A glutamate on a helix near the N terminus of FliT, a flagellar protein from Aneurinibacillus, sat in the midst of the site, with lysines, small hydrophobic side chains and the polar face of another helix around it. The binder was a 120-residue nanobody. All structures and outcomes described here came from computation, and none was measured in an experiment.

Target sequence: MTEEWTNQKEKLFVEFKKQTLIQLSAVREEDTWRFSQSVAACAQLIAQINQLEVQDLDGYKNTLQQIGQDIVNMRTEISNLLPAWHEKVRRKMLQEQTSRKVKNVYEEEEYIPPIFMDKRK

Starting nanobody: QVKLQQSGGGLVQPGGSLRLSCAASESISGIYHMGWYRQAPGNQRELVATISNNGGTSYADSVKGRFTISRDNAKNTVYLQMNNLEPGDTAVYYCNLRIISDDADIEHYWGQGTQVTVSS

The two are predicted to dock like this:
Amino acid sequence: MTEEWTNQKEKLFVEFKKQTLIQLSAVREEDTWRFSQSVAACAQLIAQINQLEVQDLDGYKNTLQQIGQDIVNMRTEISNLLPAWHEKVRRKMLQEQTSRKVKNVYEEEEYIPPIFMDKRK
Amino acid sequence: QVKLQQSGGGLVQPGGSLRLSCAASESISGIYHMGWYRQAPGNQRELVATISNNGGTSYADSVKGRFTISRDNAKNTVYLQMNNLEPGDTAVYYCNLRIISDDADIEHYWGQGTQVTVSS
């Protein structure tokens, strides 16, 4: 066929790189939703790549190695950035818990309609 | 943007040889494939041969052993040496450049096409 991609493994590697770029951008921008979506997409692509039985052709061996190395480098950077972002999220959640506890004390002293009542402690 | 200028082609008898050339307007860096597709009247365009930025080659089964793709980096040019030509090789041959950008986007560039006719 005249499909512009002549090697399915290379096509999947390019898409994996694209999703990894999205994941790295999401970590840098602290975008939780895009991060979650990119993690799921990368997992699906890894599964597809692992299921391929196609041998690496000489014409694609070096490009696959180059794309793979780009992916490894980016995933290393993601791994280096994640601890700081996880700590930021953890601190923010603790701040919000504290604010809700203060708010709940004030609201508990006054009647509030059931639709607005916070059901956690 | 990158432009591809093709040369070569023409009319030859069965068993003959031709060499196609494709020059890129500038040097290409990064991850890419250059190569040749062909299209006979009434058919879809099909891959003939590719060469990657690091020199790896791939060929369609129908041309293996008869065609050789090569590259001259100094001239930003790829060549398709076509030997033992058959009437079934009659087609318009298109040079193609496929670049995989740093953003994992695919850019395609095509040459103008070169007619190859194999006829007795």
């Amino acid at each position: 066929m005249t499909e512009e991609w002549t090697n399915q493994k290379e096509k999947l590697f390019v898409e994996f790189k694209k999703q990894t770029l999205i994941q790295l951008s999401a970590v840098r921008e602290e975008d939780t939703w895009r991060f979650s979506q990119s993690v799921a997409a990368c997992a699906q692509l890894i599964a597809q790549i692992n299921q391929l039985e196609v041998q690496d052709l000489d014409g694609y061996k070096n490009t696959l190695q180059q794309i793979g190395q780009d992916i490894v480098n980016m995933r290393t950077e993601i791994s280096n950035l994640l601890p700081a972002w996880h700590e930021k999220v953890r601190r923010k959640m603790l701040q919000e818990q504290t604010s809700r506890k203060v708010k709940n004390v004030y609201e508990e002293e006054e009647y509030i309609p059931p639709i607005f009542m916070d059901k956690r402690k | 943007q990158v432009k591809l200028q093709q040369s070569g082609g023409g009319l030859v008898q069965p068993g003959g040889s031709l060499r196609l050339s494709c020059a890129a307007s500038e040097s290409i860096s990064g991850i890419y494939h250059m190569g040749w597709y062909r299209q006979a009247p009434g058919n879809q365009r099909e891959l003939v041969a590719t060469i990657s930025n690091n020199g790896g080659t791939s060929y369609a089964d129908s041309v293996k052993g008869r065609f050789t793709i090569s590259r001259d980096n100094a001239k930003n040019t790829v060549y398709l040496q076509m030997n033992n030509l058959e009437p079934g090789d009659t087609a318009v041959y298109y040079c193609n450049l496929r670049i995989i950008s740093d953003d994992a986007d695919i850019e395609h560039y095509w040459g103008q096409g070169t007619q190859v006719t194999v006829s007795s």

Numbering runs sequentially along each chain, without an antibody scheme. In the starting model, the binder's His33 (CDR1) and Arg98 (CDR3) both met that glutamate, target Glu10. CDR2 lay along the target from Gly59 to Gln66, while CDR3 reached across target Val14, Lys17 and Lys18. Each variant was made from, and compared with, the best design up to that point, called the parent sequence.

The CDR2 variant p.Ser52Thr/p.Gly56Ser/p.Thr57Ile scored below the parent sequence. Binder Ser52 and Gly56 had only grazed the target around Gly59, while binder Thr57 had formed a backbone-to-backbone hydrogen bond with that glycine. The variant could not be placed on the target with confidence. Replacing a loop glycine may have restricted the shape of CDR2, but no single mutation could be blamed.

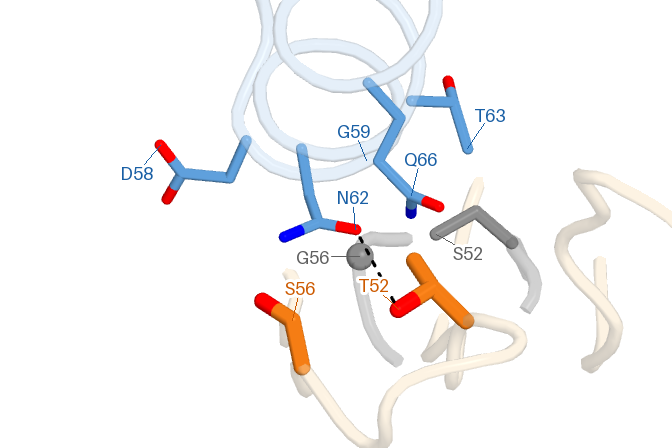
Binder p.Ser52Thr/p.Gly56Ser, with old side chains in gray and new ones in orange, near target Asp58, Gly59, Asn62 and Thr63 in blue. The close-ups each come from a single predicted structure, whose polar contacts are dashed; the description keeps to bonds found in a majority of the models.

With p.Ile31Leu/p.Asn54Phe/p.Thr57Phe, the design came out far behind in the prediction. Ile31 in CDR1 had rested against target Thr63, Gln66 and Ile67, and Asn54 in CDR2 had lain against target Asn62 and hydrogen-bonded to Gln66. No reliable pose remained. Two phenyl rings were plausibly too bulky for this largely polar stretch, although the altered branching at position 31 may also have mattered.

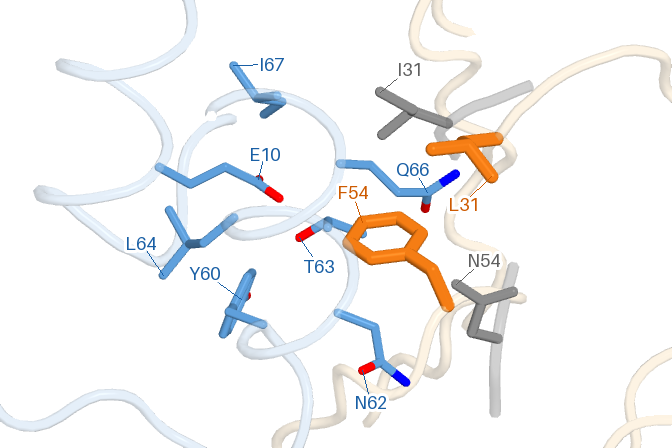
Binder p.Ile31Leu/p.Asn54Phe, laid onto the parent's pose, beside target Asn62, Thr63, Gln66 and Ile67.

The combination p.His33Ile/p.Ser101Gly/p.His108Asn was predicted to impair binding. Binder His33 had hydrogen-bonded to target Glu10 and leaned on Tyr60. In CDR3, Ser101 had only brushed target Lys17, and His108 had no lasting partner. The variant's placement was uncertain. Isoleucine cannot donate a side-chain hydrogen bond to a carboxylate, making position 33 the likeliest cause, though it was not tested alone.

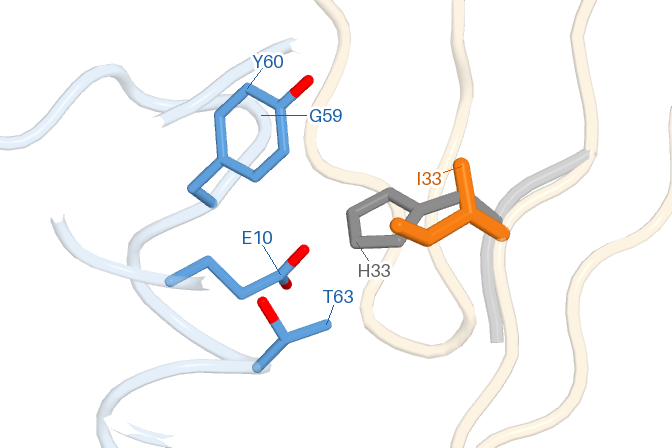
Binder p.His33Ile, superimposed on the parent's pose, with target Glu10, Gly59, Tyr60 and Thr63.

Variant p.Thr50Leu/p.Arg98His/p.His108Arg scored far below the parent sequence. Of these binder positions, only Arg98 had steadily engaged the target, through a salt bridge to Glu10 and packing against Trp5. Histidine is shorter and mostly neutral, so losing the charge pair could explain why no convincing complex emerged. The arginine added at position 108 did not rescue the combination.

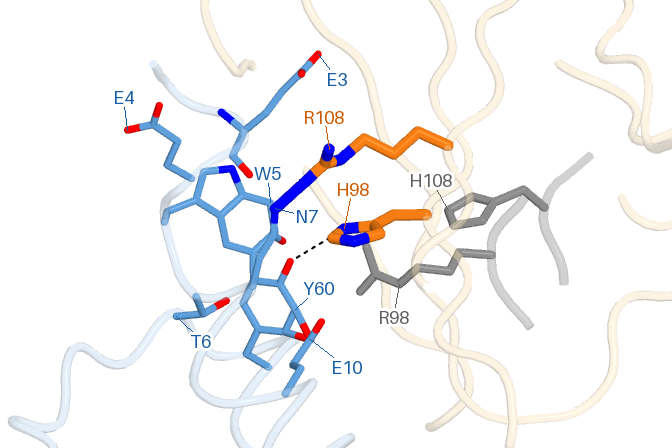
Binder p.Arg98His/p.His108Arg near target Glu3, Trp5, Asn7 and Glu10.

Variant p.Ile28Val/p.Ser52Thr/p.His108Asp came out ahead in the prediction and became the parent sequence. Where the serine had only skimmed the target, binder Thr52 hydrogen-bonded to target Asn62 and packed against it. Threonine keeps the hydroxyl and adds a methyl group, which suits both roles. Binder positions 28 and 108 made no steady contact before or after.

The pose also shifted. Binder Tyr37 reached target Glu3, binder Ser58 met target Asp58, and binder Arg98 gained a hydrogen bond to target Asn7. In exchange, the binder lost the packing of Ile31 on target Thr63 and of Asn54 on target Asn62, along with the backbone bond from Thr57. Thr52 offered the most visible explanation, but it had also appeared in a losing combination, so the credit belonged to the three mutations together.

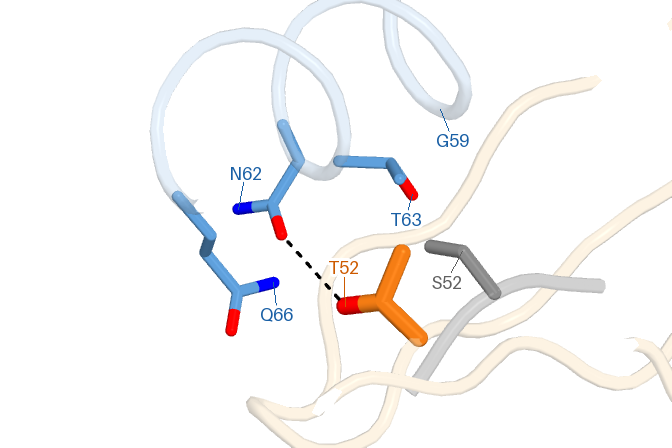
Binder p.Ser52Thr beside target Gly59, Asn62, Thr63 and Gln66.

On its own, p.Arg98Gln was expected to hurt greatly. This CDR3 arginine had linked target Asn7 and Glu10, and with glutamine the nanobody found no dependable pose. Glutamine can still hydrogen-bond, which suggested that the position needed arginine's positive charge, its reach, or both.

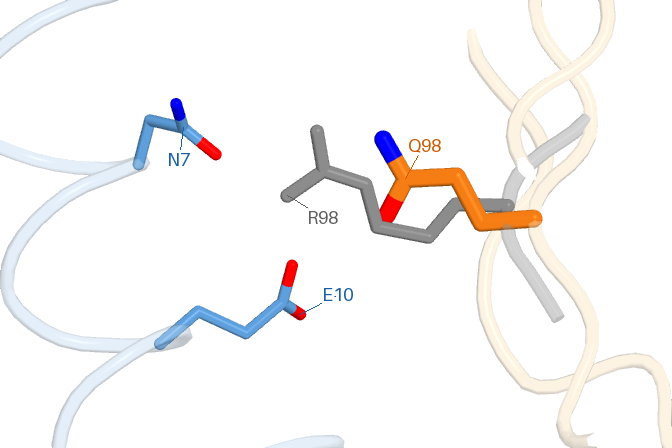
Binder p.Arg98Gln, placed on the parent's pose, with target Asn7 and Glu10.

In CDR3, p.Asp102Trp/p.Asp103Ile/p.Ile106Arg fell far behind in the prediction. The two binder aspartates had made only glancing contact near target Leu21, whereas binder Ile106 had packed against target Lys11 and Val14. The complex could no longer be modelled confidently. Arginine would trade a hydrophobic contact for a positive charge beside a lysine, and removing two acids near the target's lysines may have added to the cost.

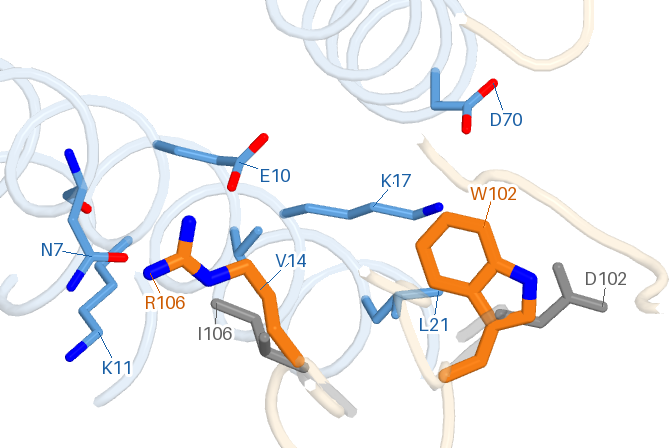
Binder p.Asp102Trp/p.Ile106Arg, laid onto the parent's pose, near target Lys11, Val14, Lys17 and Leu21.

The single mutation p.Ala104His was predicted to impair binding severely. The methyl group of this CDR3 alanine had nestled against target Lys17 and Lys18, whose long aliphatic stems can serve as a packing surface. Histidine gave no trustworthy pose, probably because its ring needed more room than the spot allowed.

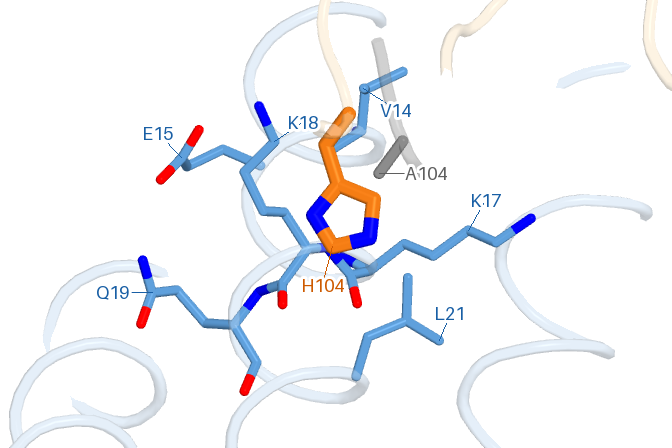
Binder p.Ala104His, overlaid on the parent's pose, among target Val14, Lys17, Lys18 and Leu21.

Variant p.Thr52Ser/p.Asp103Ser/p.Ala104Pro scored far below the parent sequence. It removed the threonine that had engaged target Asn62, an acid near target Lys18, and the alanine against target Lys17 and Lys18. Its docking was unresolved. Proline lacks a backbone NH and may have distorted CDR3, but its effect could not be separated from the other two mutations.

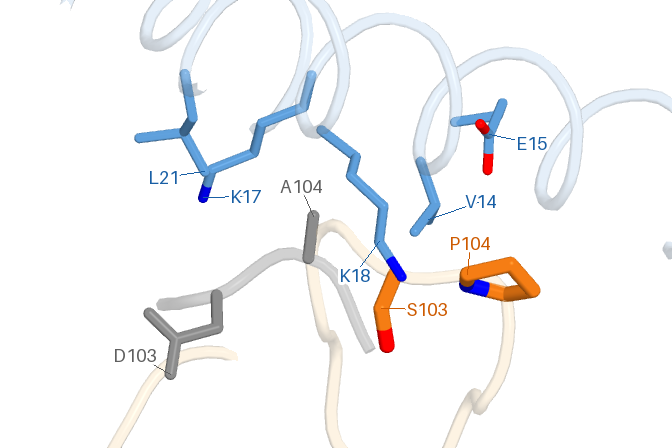
Binder p.Asp103Ser/p.Ala104Pro, set onto the parent's pose, with target Val14, Lys17, Lys18 and Leu21.

The CDR2 mutation p.Asn54Ser left the design far behind in the prediction. In this parent, binder Asn54 only lightly touched target Asn62 and Gln66, yet serine yielded no reliable complex. Those faint contacts did not explain so large a loss.

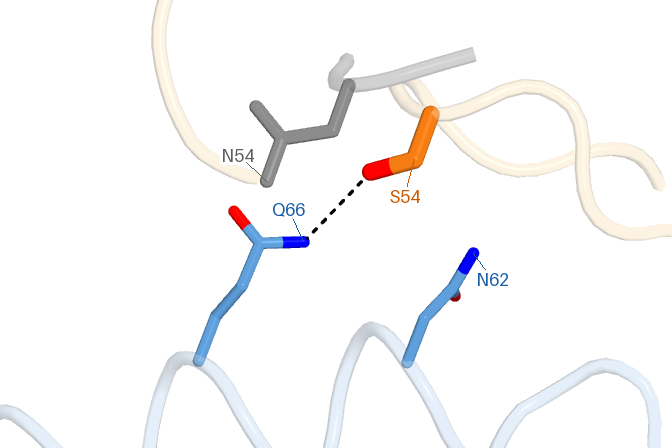
Binder p.Asn54Ser next to target Asn62 and Gln66.

In CDR3, p.Asp105Gly was expected to hurt. Binder Asp105 had formed a salt bridge with target Lys18, while the glycine held no steady contact and the nanobody adopted a different pose. The charge pair probably helped to locate the loop, and glycine's flexibility may have loosened it further.

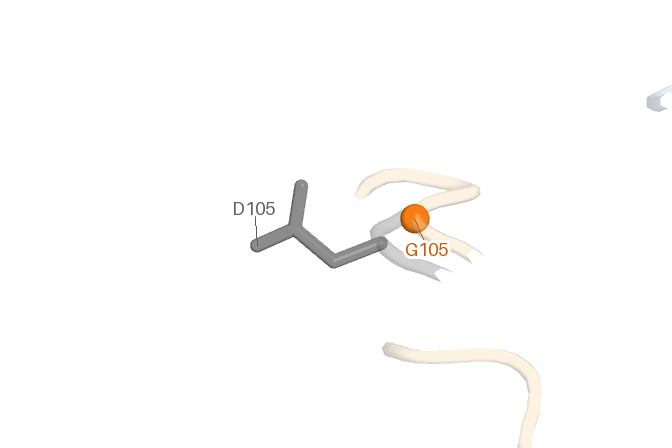
Binder p.Asp105Gly, with the old binder laid onto the new pose and no target residue close enough to draw.

A variant carrying p.Asn53Asp scored far below the parent sequence. Asn53 in CDR2 had hydrogen-bonded to target Gln66, but the aspartate found no lasting partner. The pose shifted, parting binder His33 from target Thr63 and binder Tyr37 from target Glu3, and breaking the hydrogen bond from binder Thr52 to target Asn62. Because asparagine and aspartate are nearly the same size, the lost amide donor or the new negative charge was the likely cause.

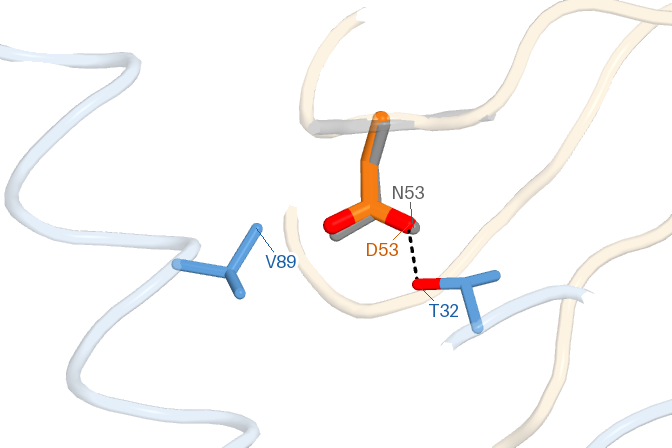
Binder p.Asn53Asp, with the old binder laid onto the new pose, near target Thr32 and Val89.

Together, p.Ile100Leu/p.Asp102Thr/p.Asp105Val were predicted to impair binding sharply. Ile100 in CDR3 had fitted against target Glu10, Val14 and Ile67, spanning both helices, while binder Asp102 had been peripheral. No credible pose was found. Valine at position 105 could not keep the salt bridge to target Lys18, and leucine may have fitted less well between the helices, though neither effect was isolated here.

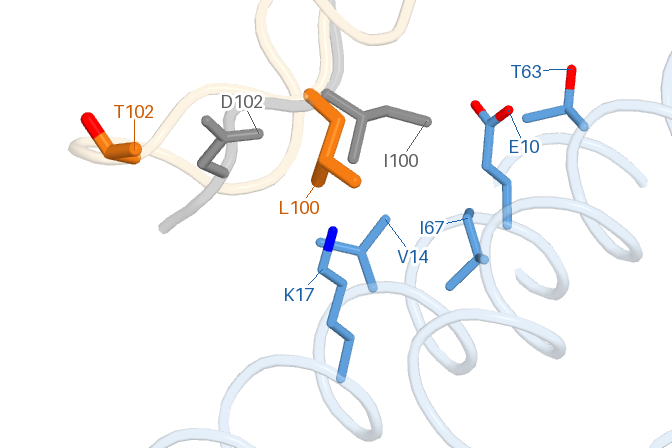
Binder p.Ile100Leu/p.Asp102Thr, laid onto the parent's pose, with target Glu10, Val14, Lys17 and Ile67.

Variant p.Asn53Phe/p.Asp102Asn/p.Ile106Thr came out far behind in the prediction. Phenylalanine could not reproduce the hydrogen bond from binder Asn53 to target Gln66, and threonine offered less hydrophobic surface than isoleucine to target Lys11 and Val14. Either might explain why the pose became uncertain, as might the loss of the binder's acid near target Lys17.

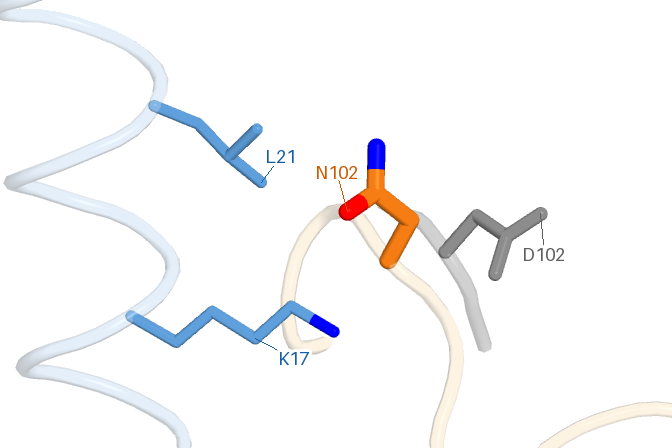
Binder p.Asp102Asn, superimposed on the parent's pose, beside target Lys17 and Leu21.

In CDR1, p.His33Arg was predicted to improve binding and was carried into the parent sequence. The histidine had hydrogen-bonded to target Glu10 and rested on Tyr60 and Thr63. Arginine formed a salt bridge with Glu10, kept the packing against Tyr60 and hydrogen-bonded to Thr63. Elsewhere, binder Ile31 regained target Thr63, and binder Tyr37 added a hydrogen bond to target Glu3. The long, charged side chain apparently suited a position from which it could join binder Arg98 at the glutamate while also reaching the neighboring helix.

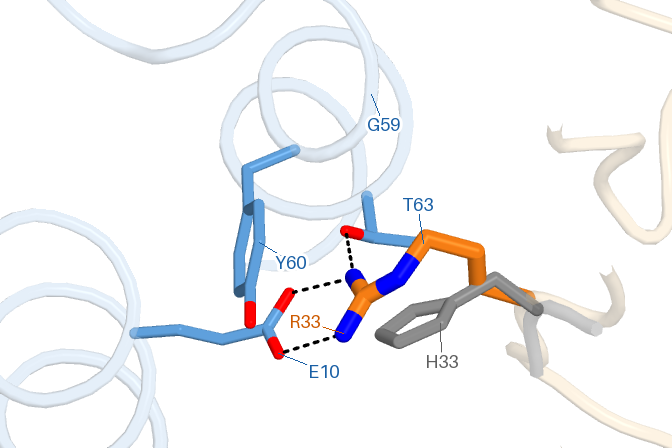
Binder p.His33Arg with target Glu10, Gly59, Tyr60 and Thr63.

At the same position, p.Arg33Val scored far below the new parent sequence. Valine had neither the length nor the polar groups to replace arginine's bonds to target Glu10 and Thr63, and the model settled on no clear pose. Together with the earlier isoleucine variant, this suggested that position 33 needed a hydrogen-bond donor, preferably a charged one.

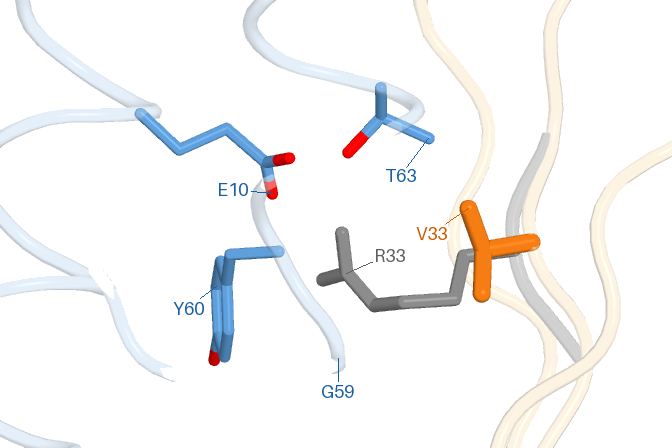
Binder p.Arg33Val, placed on the parent's pose, with target Glu10, Gly59, Tyr60 and Thr63.

In CDR2, p.Asn54His was expected to hurt badly. Binder Asn54 hydrogen-bonded to target Asn62 in this parent, and the histidine variant could not be docked with confidence. Since the smaller serine had also fared poorly, the position seemed to depend on asparagine's particular geometry, whether for that bond or for the shape of the loop.

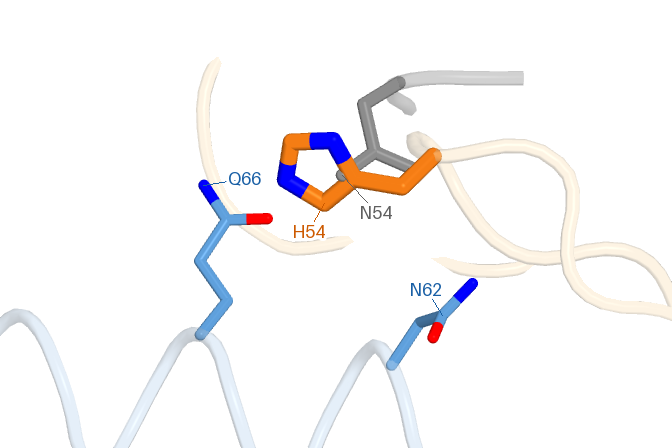
Binder p.Asn54His beside target Asn62 and Gln66.

The best design overall carried p.Ile28Val/p.His33Arg/p.Ser52Thr/p.His108Asp. It came out far ahead of the starting nanobody in the prediction, and its interface was modelled with moderate confidence.

Final sequence: QVKLQQSGGGLVQPGGSLRLSCAASESVSGIYRMGWYRQAPGNQRELVATITNNGGTSYADSVKGRFTISRDNAKNTVYLQMNNLEPGDTAVYYCNLRIISDDADIEDYWGQGTQVTVSS

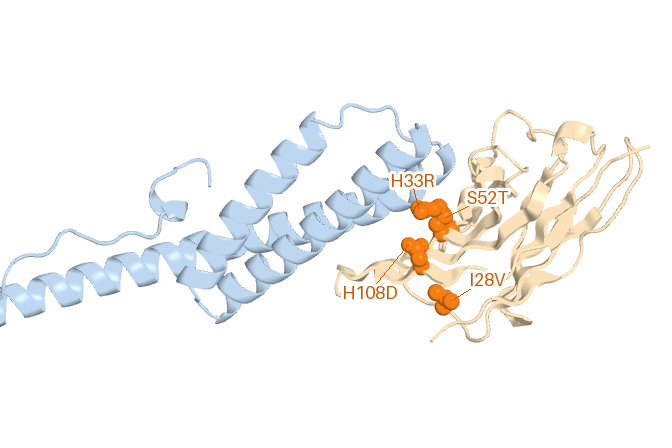
The whole final complex, with FliT in pale blue, the nanobody in pale orange and the side chains that differ from the start as orange spheres.

For this target, the predictions favored arginines at binder positions 33 and 98, both paired with target Glu10, with Arg33 also reaching target Tyr60 and Thr63 and Arg98 reaching target Asn7. Facing target Asn62 and Gln66, they favored compact, neutral hydrogen-bonding residues in CDR2: Asn53, Asn54 and, on evidence from combined mutations only, Thr52. At the target's Lys17 and Lys18, they preferred a small binder side chain at 104 and an acid at 105. Binder Ile31, Ile100 and Ile106 supplied hydrophobic packing around target Val14 and Ile67, although none was varied alone, and binder Val28 and Asp108 had no demonstrated role of their own. The changes to avoid, by these predictions, were short or uncharged replacements for the two arginines, an acid at 53, substitutions at 54, added bulk at 104 and loss of the acid facing target Lys18.